# Substitutions in a minibinder against a DUF669 domain-containing protein

The target is a DUF669 domain-containing protein.

Target sequence: MADMNTTTDRALGWDDEFTNISQDFVLLPEGEYYFEVTGMERARFEGSAKLPPCSMAKLTLKIFGGALGDTTVTHRLYLHTKTQGLLGAFFESIGQCKKGDTFRPRWNEVVGSKGRCKLGVHDYVKKSGDPGQSNEVNRFLPPLEEKAAPSQGWTQGEF

Starting binder sequence: SYFLNQLMRILEAGEPGPHQRAFEVLEQVEDEQVKIVLIVDYEEAAEAMGIDYTEFREILAAN

Here is the predicted structure of the unmutated complex.
Amino acid sequence: MADMNTTTDRALGWDDEFTNISQDFVLLPEGEYYFEVTGMERARFEGSAKLPPCSMAKLTLKIFGGALGDTTVTHRLYLHTKTQGLLGAFFESIGQCKKGDTFRPRWNEVVGSKGRCKLGVHDYVKKSGDPGQSNEVNRFLPPLEEKAAPSQGWTQGEF
Amino acid sequence: SYFLNQLMRILEAGEPGPHQRAFEVLEQVEDEQVKIVLIVDYEEAAEAMGIDYTEFREILAAN
Repeated sequence: MADMNTTTDRALGWDDEFTNISQDFVLLPEGEYYFEVTGMERARFEGSAKLPPCSMAKLTLKIFGGALGDTTVTHRLYLHTKTQGLLGAFFESIGQCKKGDTFRPRWNEVVGSKGRCKLGVHDYVKKSGDPGQSNEVNRFLPPLEEKAAPSQGWTQGEF
Repeated sequence: SYFLNQLMRILEAGEPGPHQRAFEVLEQVEDEQVKIVLIVDYEEAAEAMGIDYTEFREILAAN
């Protein structure tokens, strides 16, 4: 069916039939997106074949899809030198460092930070047994280069 | 996500010998830090599906 919304604008009575036209979360096509960190949980990773036990940050990211809508994904950062470049890419993306820097992360500023990422799609099997897809962060991207700002744009403490 | 999709499909197929096929996919990954995270994801998915991954660790250790 091509038209999912046939409702005429009117009040509904208590005994009327309702149609559940609510949407599930948005699936975005692969591409580059801005994100905001909306949550972070500190956790412990118990280890794997190539990564020993270590601390990890479980991020919740809101991905801005523009006209396509927004979606939410989760992402883990492992606090271990074996994956330190992935940590660096994240913190560079949210503006806490530049490539090559030695820096101390400001963890208290991570929630609310914004950055860019390459977003992908991965396949999975739902609990129902049906196929499903969800978005995932493939990598974090550095901020875009800032164009030279007009001097007037900076004279009043404006951002 | 290409590699993660291939790994998940290998586990979901339910066929014998998933871990050798998963290792062959992981050999294609050029970035070592990405590979390490993919290995974490593979083991967690195997555990969630009730698939023993002892052989996977043995394959990795032997190579």

All structures here are modelled, and all binding effects are predicted from them rather than measured.

## Design 1: p.Glu12Arg

Q: What's the likely effect of p.Glu12Arg on the starting binder, our reference?

A: Likely no real change in binding. In the binder's first helix, Glu12 touches target Val125 and hydrogen-bonds to its backbone. Arginine gives up that bond but rests against target Asp123 and Val125, while binder Gln33 gains a bond to the backbone of target Gln84. The reference stays.

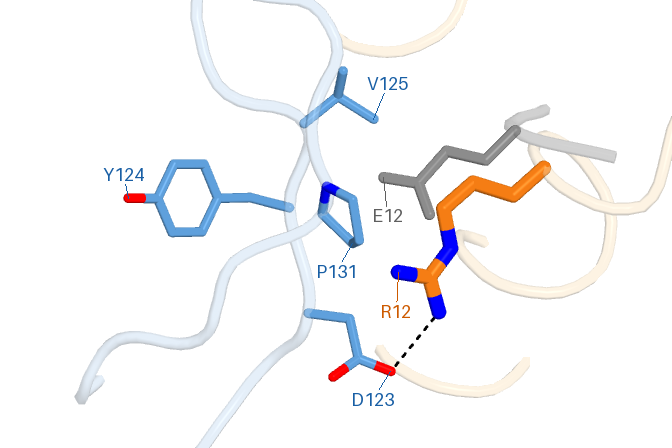
The p.Glu12Arg site, with the old side chain gray, the new one orange, and target Asp123, Tyr124, Val125 and Pro131 blue. Throughout, dashed lines are the polar contacts of just the one model drawn; the text follows the consensus of the predictions, so the two can differ.

## Design 2: p.Glu12Arg/p.Val40Ile

Q: Is p.Glu12Arg/p.Val40Ile affinity-enhancing, affinity-reducing or neutral?

A: Affinity-enhancing, by prediction. Binder Arg12 touches target Val125. In the binder's third helix, Ile40 meets target Phe45, Leu51 and Tyr78, as valine does, while binder Ile36 loses contact with target Lys50. Since Arg12 alone changes little, the gain probably involves isoleucine's extra carbon filling this hydrophobic patch more snugly. Both substitutions enter the reference.

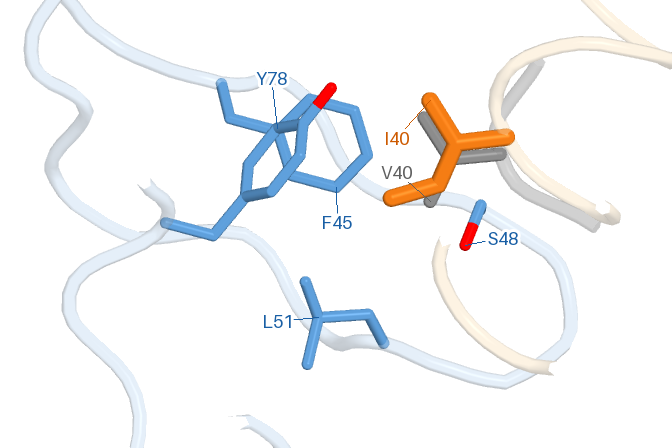
The p.Val40Ile site with target Phe45, Ser48, Leu51 and Tyr78.

## Design 3: p.Gln33Glu

Q: How would p.Gln33Glu change the binder's engagement with the target?

A: It is predicted to strengthen engagement. Gln33, in the binder's third helix, touches target Lys82, Thr83 and Leu86 and hydrogen-bonds to the backbone of the short target helix formed by Gln84, Gly85 and Leu86. Glutamate keeps all this except the Gln84 bond and adds packing against Gly85. Its negative charge plausibly suits the backbone NH groups of that helix and the nearby lysine. Glu33 is carried forward.

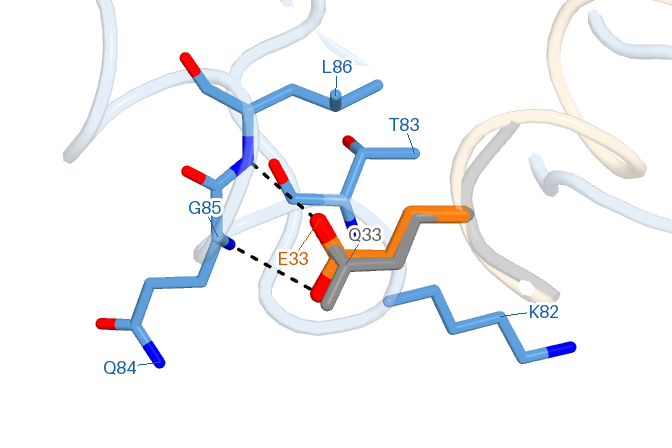
The p.Gln33Glu site with target Lys82 through Leu86.

## Design 4: p.Tyr42Phe/p.Arg57Glu

Q: Following p.Tyr42Phe/p.Arg57Glu, how does the binder compare with the reference?

A: It is expected to bind worse. Neither ring at position 42, in the binder's third helix, steadily touches the target. In the fourth helix, Arg57 leans on target Ser48, whereas glutamate only grazes target Ala49. Binder Glu43 also loses its hold on both those loop residues. Added contacts, from binder Asn5 to target Asp123 and binder Ile36 to target Lys50, apparently fail to compensate. This design cannot separate the substitutions, and neither is kept.

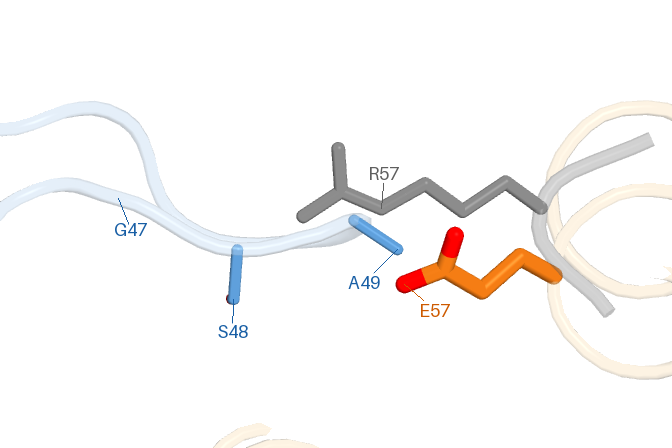
The p.Arg57Glu site with target Gly47, Ser48 and Ala49.

## Design 5: p.Glu33Thr/p.Arg57Thr

Q: Is it true that p.Glu33Thr/p.Arg57Thr would impair recognition of the target?

A: True, predicted recognition is greatly impaired. Binder Thr33 bonds to the backbone of target Lys82 instead of Gly85 and Leu86, and binder Thr57 touches target Ala49 instead of Ser48. Binder Leu60 also reaches Ala49, but binder Ile36 and Val37 lose target Thr83 and Tyr78, respectively. Either substitution could be responsible, and both are dropped.

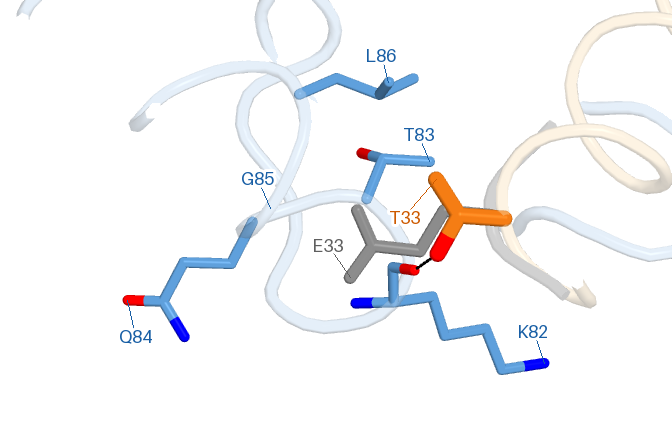
The p.Glu33Thr site with target Lys82 through Leu86.

## Design 6: p.Gln6Glu

Q: Is the p.Gln6Glu variant worse at binding than the reference?

A: No, they are predicted to be comparable. Neither glutamine nor glutamate at this position in the binder's first helix makes a lasting target contact, so the new charge has no obvious partner. The reference keeps Gln6.

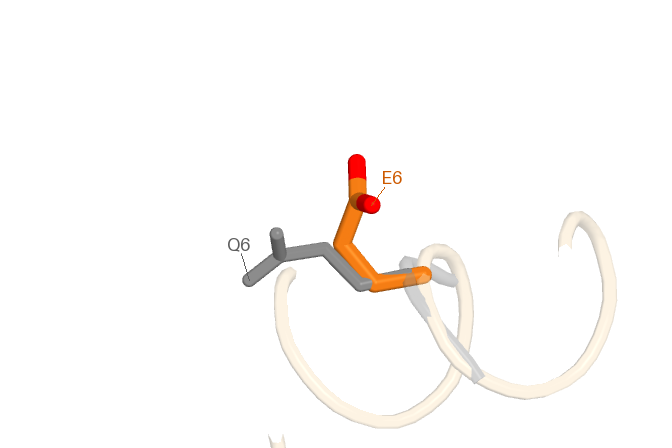
The p.Gln6Glu site, with no target residue near enough to draw.

## Design 7: p.Ile40Met

Q: What's the likely effect of p.Ile40Met?

A: Likely a large loss in binding. Binder Ile40 nestles against target Phe45, Leu51 and Tyr78, but the methionine variant cannot be placed reliably, so its contacts are unknown. Methionine is hydrophobic too, yet longer, unbranched and more flexible, which suggests that shape matters here. Ile40 stays.

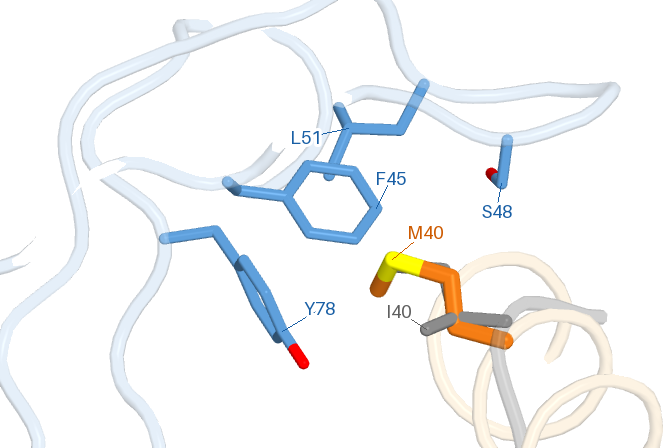
The p.Ile40Met site with target Phe45, Ser48, Leu51 and Tyr78.

## Design 8: p.Leu4Thr/p.Glu43Gln

Q: Would you classify p.Leu4Thr/p.Glu43Gln as affinity-enhancing, affinity-reducing or neutral?

A: Strongly affinity-reducing, as computed. In the binder's first helix, Thr4 still touches target His122, though it is smaller and more polar than leucine. In the third helix, Glu43 lies against target Ser48 and bonds to the backbone of Ala49, while glutamine merely brushes them. A neutral amide may hold this loop less well, but the share due to each substitution is unknown. Neither is kept.

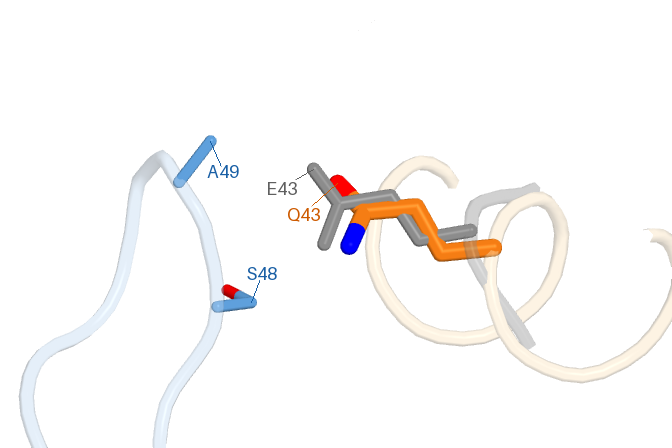
The p.Glu43Gln site with target Ser48 and Ala49.

## Design 9: p.Glu33Asn

Q: How would p.Glu33Asn change engagement with the target?

A: It weakens predicted engagement. Binder Asn33 retains the backbone bonds to target Gly85 and Leu86 and adds others to Lys82 and Gln84. However, it no longer packs against Lys82 or Gly85, and binder Glu43 slips off target Ser48. Extra hydrogen bonds seem a poor exchange for glutamate's reach and charge, and Glu33 stays.

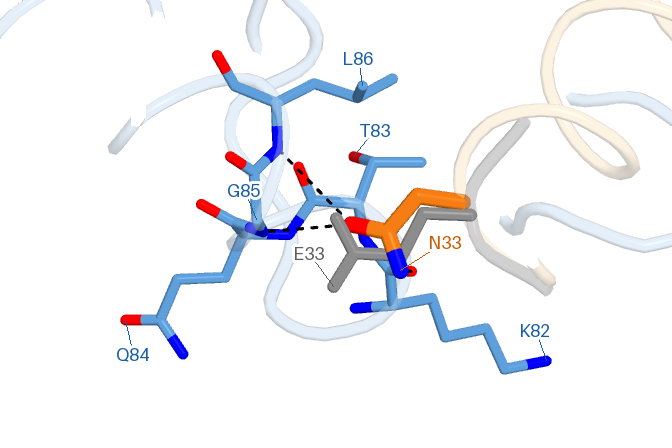
The p.Glu33Asn site with target Lys82 through Leu86.

## Design 10: p.Ile36Asp

Q: After p.Ile36Asp, how does binding compare with that of the reference?

A: It is predicted to be far worse. Ile36, in the binder's third helix, sits against target Leu51, Lys82 and Thr83. The aspartate variant has no trustworthy bound arrangement, so we can only infer that a short, charged side chain sacrifices nonpolar packing and is costly to shield from water. Ile36 stays.

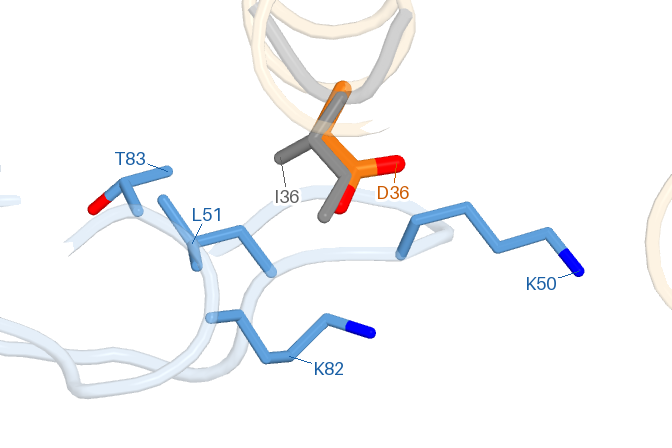
The p.Ile36Asp site with target Lys50, Leu51, Lys82 and Thr83.

## Design 11: p.Glu33Thr

Q: Is it true that p.Glu33Thr alone would impair recognition?

A: True, and the predicted loss is large. Binder Thr33 again trades the backbone bonds to target Gly85 and Leu86 for a bond to Lys82. Binder Asn5 loses its bond to target Val121, and binder Val37 and Leu60 part from target Tyr78 and Lys50, respectively. Threonine, short and uncharged, could therefore explain design 5 by itself. It is not kept.

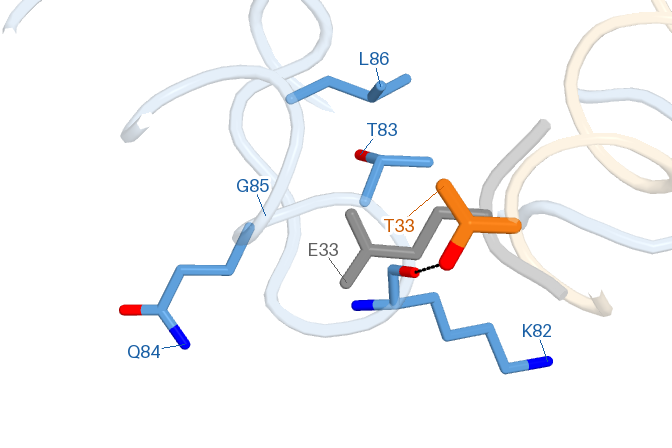
The p.Glu33Thr substitution beside target Lys82 through Leu86.

## Design 12: p.Arg57Glu

Q: Is the p.Arg57Glu variant worse at binding than the reference?

A: Yes, it is predicted to be worse. Binder position 57 shifts from target Ser48 to Ala49, and binder Glu43 again loses its Ser48 contact and Ala49 backbone bond. Perhaps repulsion between the binder's glutamates displaces Glu43. The loss in design 4 thus need not involve binder Phe42. Arg57 stays.

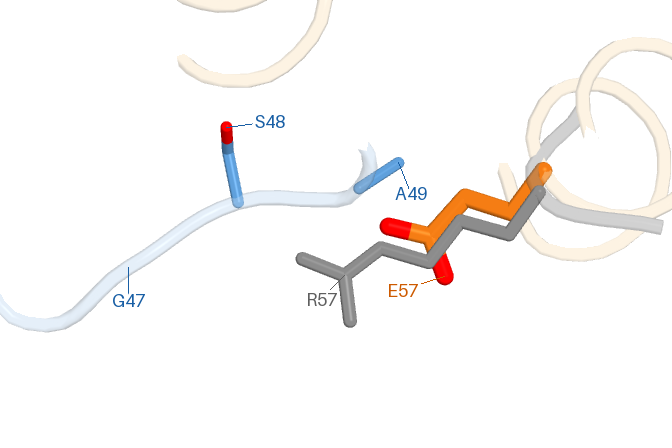
The p.Arg57Glu substitution beside target Gly47, Ser48 and Ala49.

## Design 13: p.Asp41Arg

Q: What's the likely effect of p.Asp41Arg?

A: Likely a gain in binding. Asp41, in the binder's third helix, has no regular partner on the target. The longer, positively charged arginine forms a salt bridge with target Glu136. This appears to outweigh the loss of a hydrogen bond between the backbone of binder Ser1 and that same glutamate. Arg41 joins the reference.

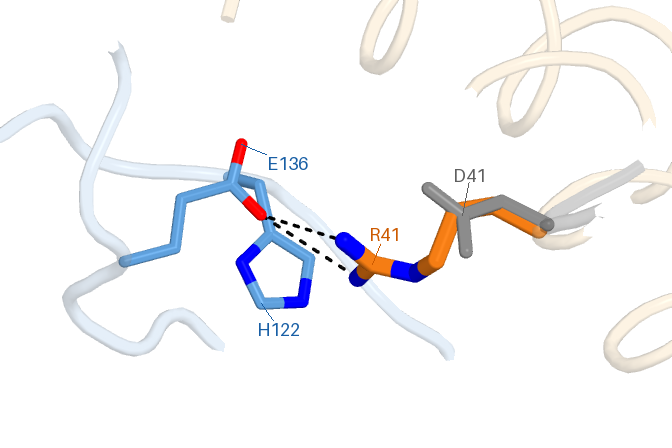
The p.Asp41Arg site with target His122 and Glu136.

## Design 14: p.Val37Trp

Q: Is p.Val37Trp affinity-enhancing, affinity-reducing or neutral?

A: Sharply affinity-reducing, by prediction. In the reference's third helix, Val37 only skims target Tyr78 and Leu86, and tryptophan meets target His75 instead. The contacts do not explain so large a loss, though the bulky ring may fit poorly among its neighbours. Val37 stays.

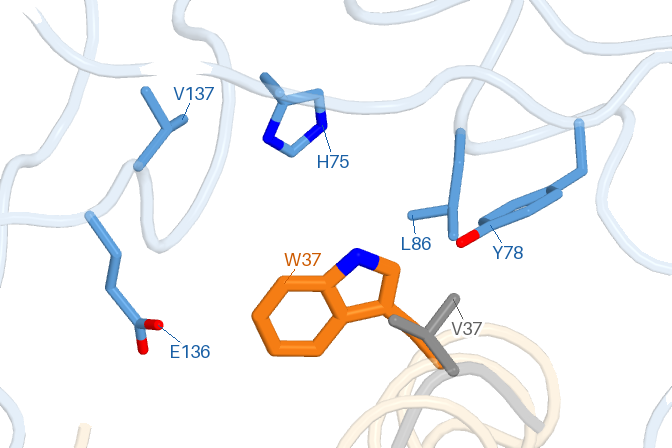
The p.Val37Trp site with target His75, Tyr78, Leu86, Glu136 and Val137.

## Design 15: p.Glu33Leu/p.Ile40Leu

Q: How would p.Glu33Leu/p.Ile40Leu alter engagement?

A: It is expected to weaken engagement greatly. No dependable model of this complex emerges. Chemically, the side chain of binder Leu33 cannot replace glutamate's bonds to target Gly85 and Leu86, and binder Leu40 offers a differently branched shape to target Phe45, Leu51 and Tyr78. Either or both could matter, and neither is kept.

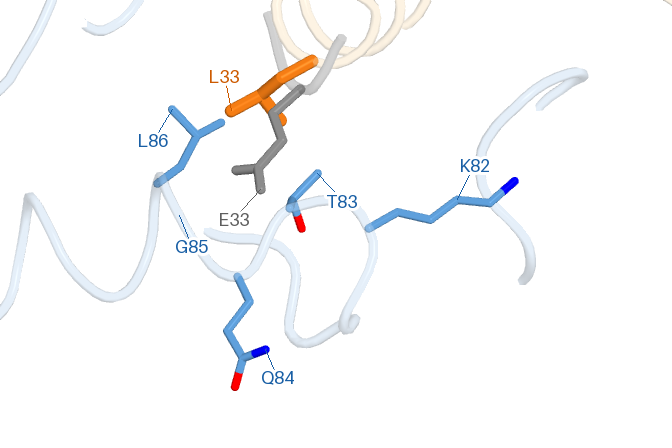
The p.Glu33Leu site with target Lys82 through Leu86.

## Design 16: p.Glu33Ile/p.Arg57Gln

Q: With p.Glu33Ile/p.Arg57Gln, how does the binder compare with the reference?

A: Its modelled binding is far worse. Binder Ile33 touches target Thr83 and Leu86 but lacks glutamate's hydrogen bonds. Binder Gln57 lets go of target Ser48, while binder Leu60 picks up target Ala49. The result fits the other losses at position 33, although Gln57 may contribute. The reference is unchanged.

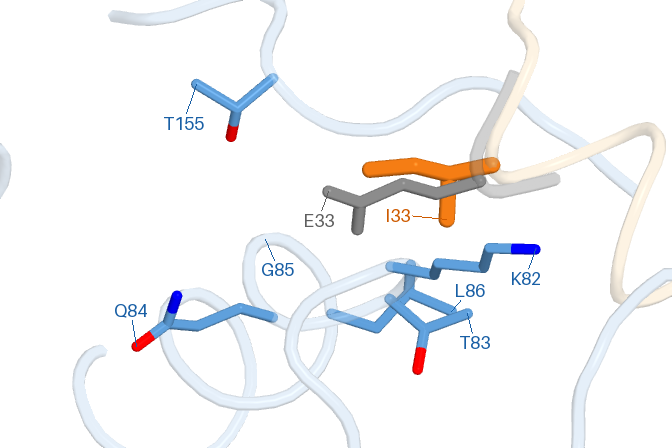
The p.Glu33Ile site with target Lys82 through Leu86 and Thr155.

## Design 17: p.Arg9His

Q: Is it true that p.Arg9His would impair recognition?

A: Not true; predicted recognition stays about steady. Arg9, in the binder's first helix, forms a salt bridge with target Asp123, whereas histidine makes no persistent contact. The bridge may add little because water competes for both charges. The reference keeps Arg9.

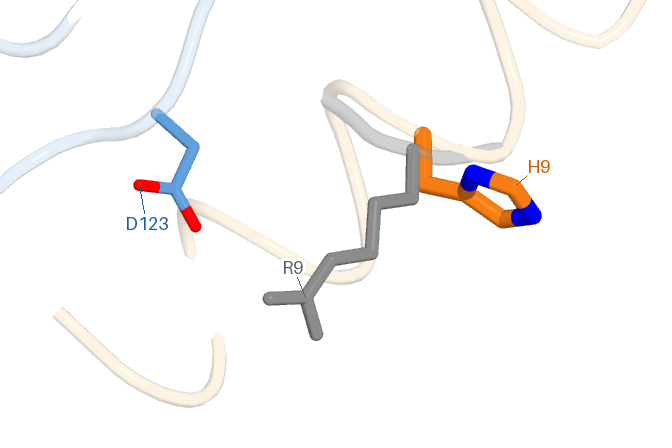
The p.Arg9His site with target Asp123.

## Design 18: p.Arg9Asn

Q: Is the p.Arg9Asn variant worse at binding than the reference?

A: No, their computed binding is comparable. Binder Asn9 also forgoes the bridge to target Asp123, which binder Arg12 now touches. This again suggests that the bridge is dispensable. The reference stays.

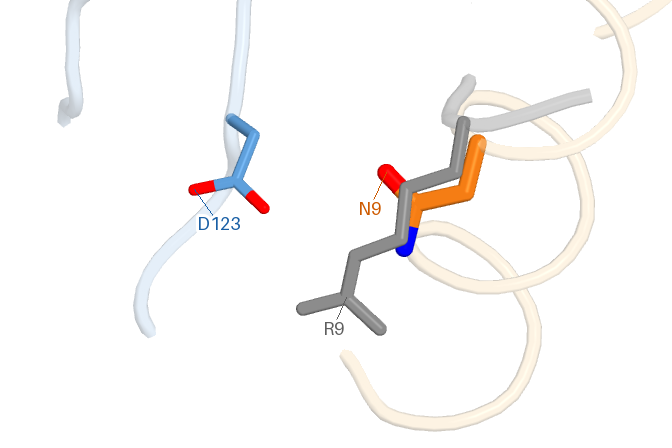
The p.Arg9Asn site with target Asp123.

## The overall best design and what this target wants

The best is design 13, carrying p.Glu12Arg/p.Gln33Glu/p.Val40Ile/p.Asp41Arg. It is predicted to bind far better than the starting binder, and its interface is modelled with confidence.

Final binder sequence: SYFLNQLMRILRAGEPGPHQRAFEVLEQVEDEEVKIVLIIRYEEAAEAMGIDYTEFREILAAN

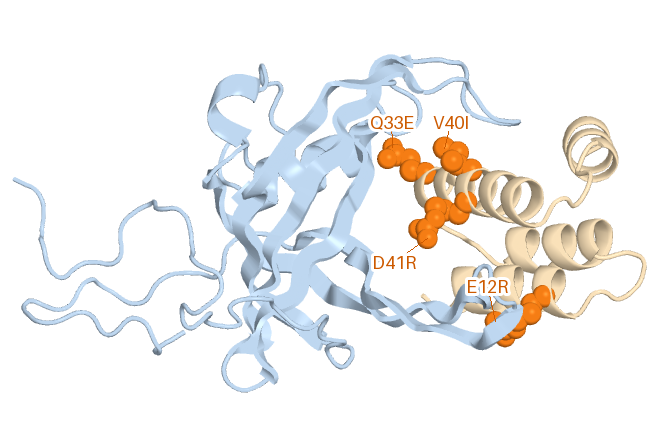
The whole final complex, with the target pale blue, the binder pale orange, and side chains that differ from the start as orange spheres.

The predictions favor an interface carried by the binder's third helix. Position 33 does best with glutamate, bonded to the backbone of target Gly85 and Leu86. Isoleucine suits both position 36, against target Leu51, Lys82 and Thr83, and position 40, against target Phe45, Leu51 and Tyr78. Position 41 benefits from arginine, which reaches target Glu136.

They also favor keeping binder Glu43 and Arg57 together at the target loop containing Ser48 and Ala49. Binder positions 6, 9 and 12 tolerate the substitutions tried. Binder Ser1, Leu4, Asn5, Ile39 and Glu44 also touch the target, the last through a salt bridge to target Arg76, but no design isolates their worth.

The predictions argue against shortening binder Glu33 and, less certainly, making it nonpolar. They also disfavor aspartate at 36, tryptophan at 37, methionine at 40 and glutamate at 57. On this surface, matching length, shape and charge appears to matter more than simply adding contacts.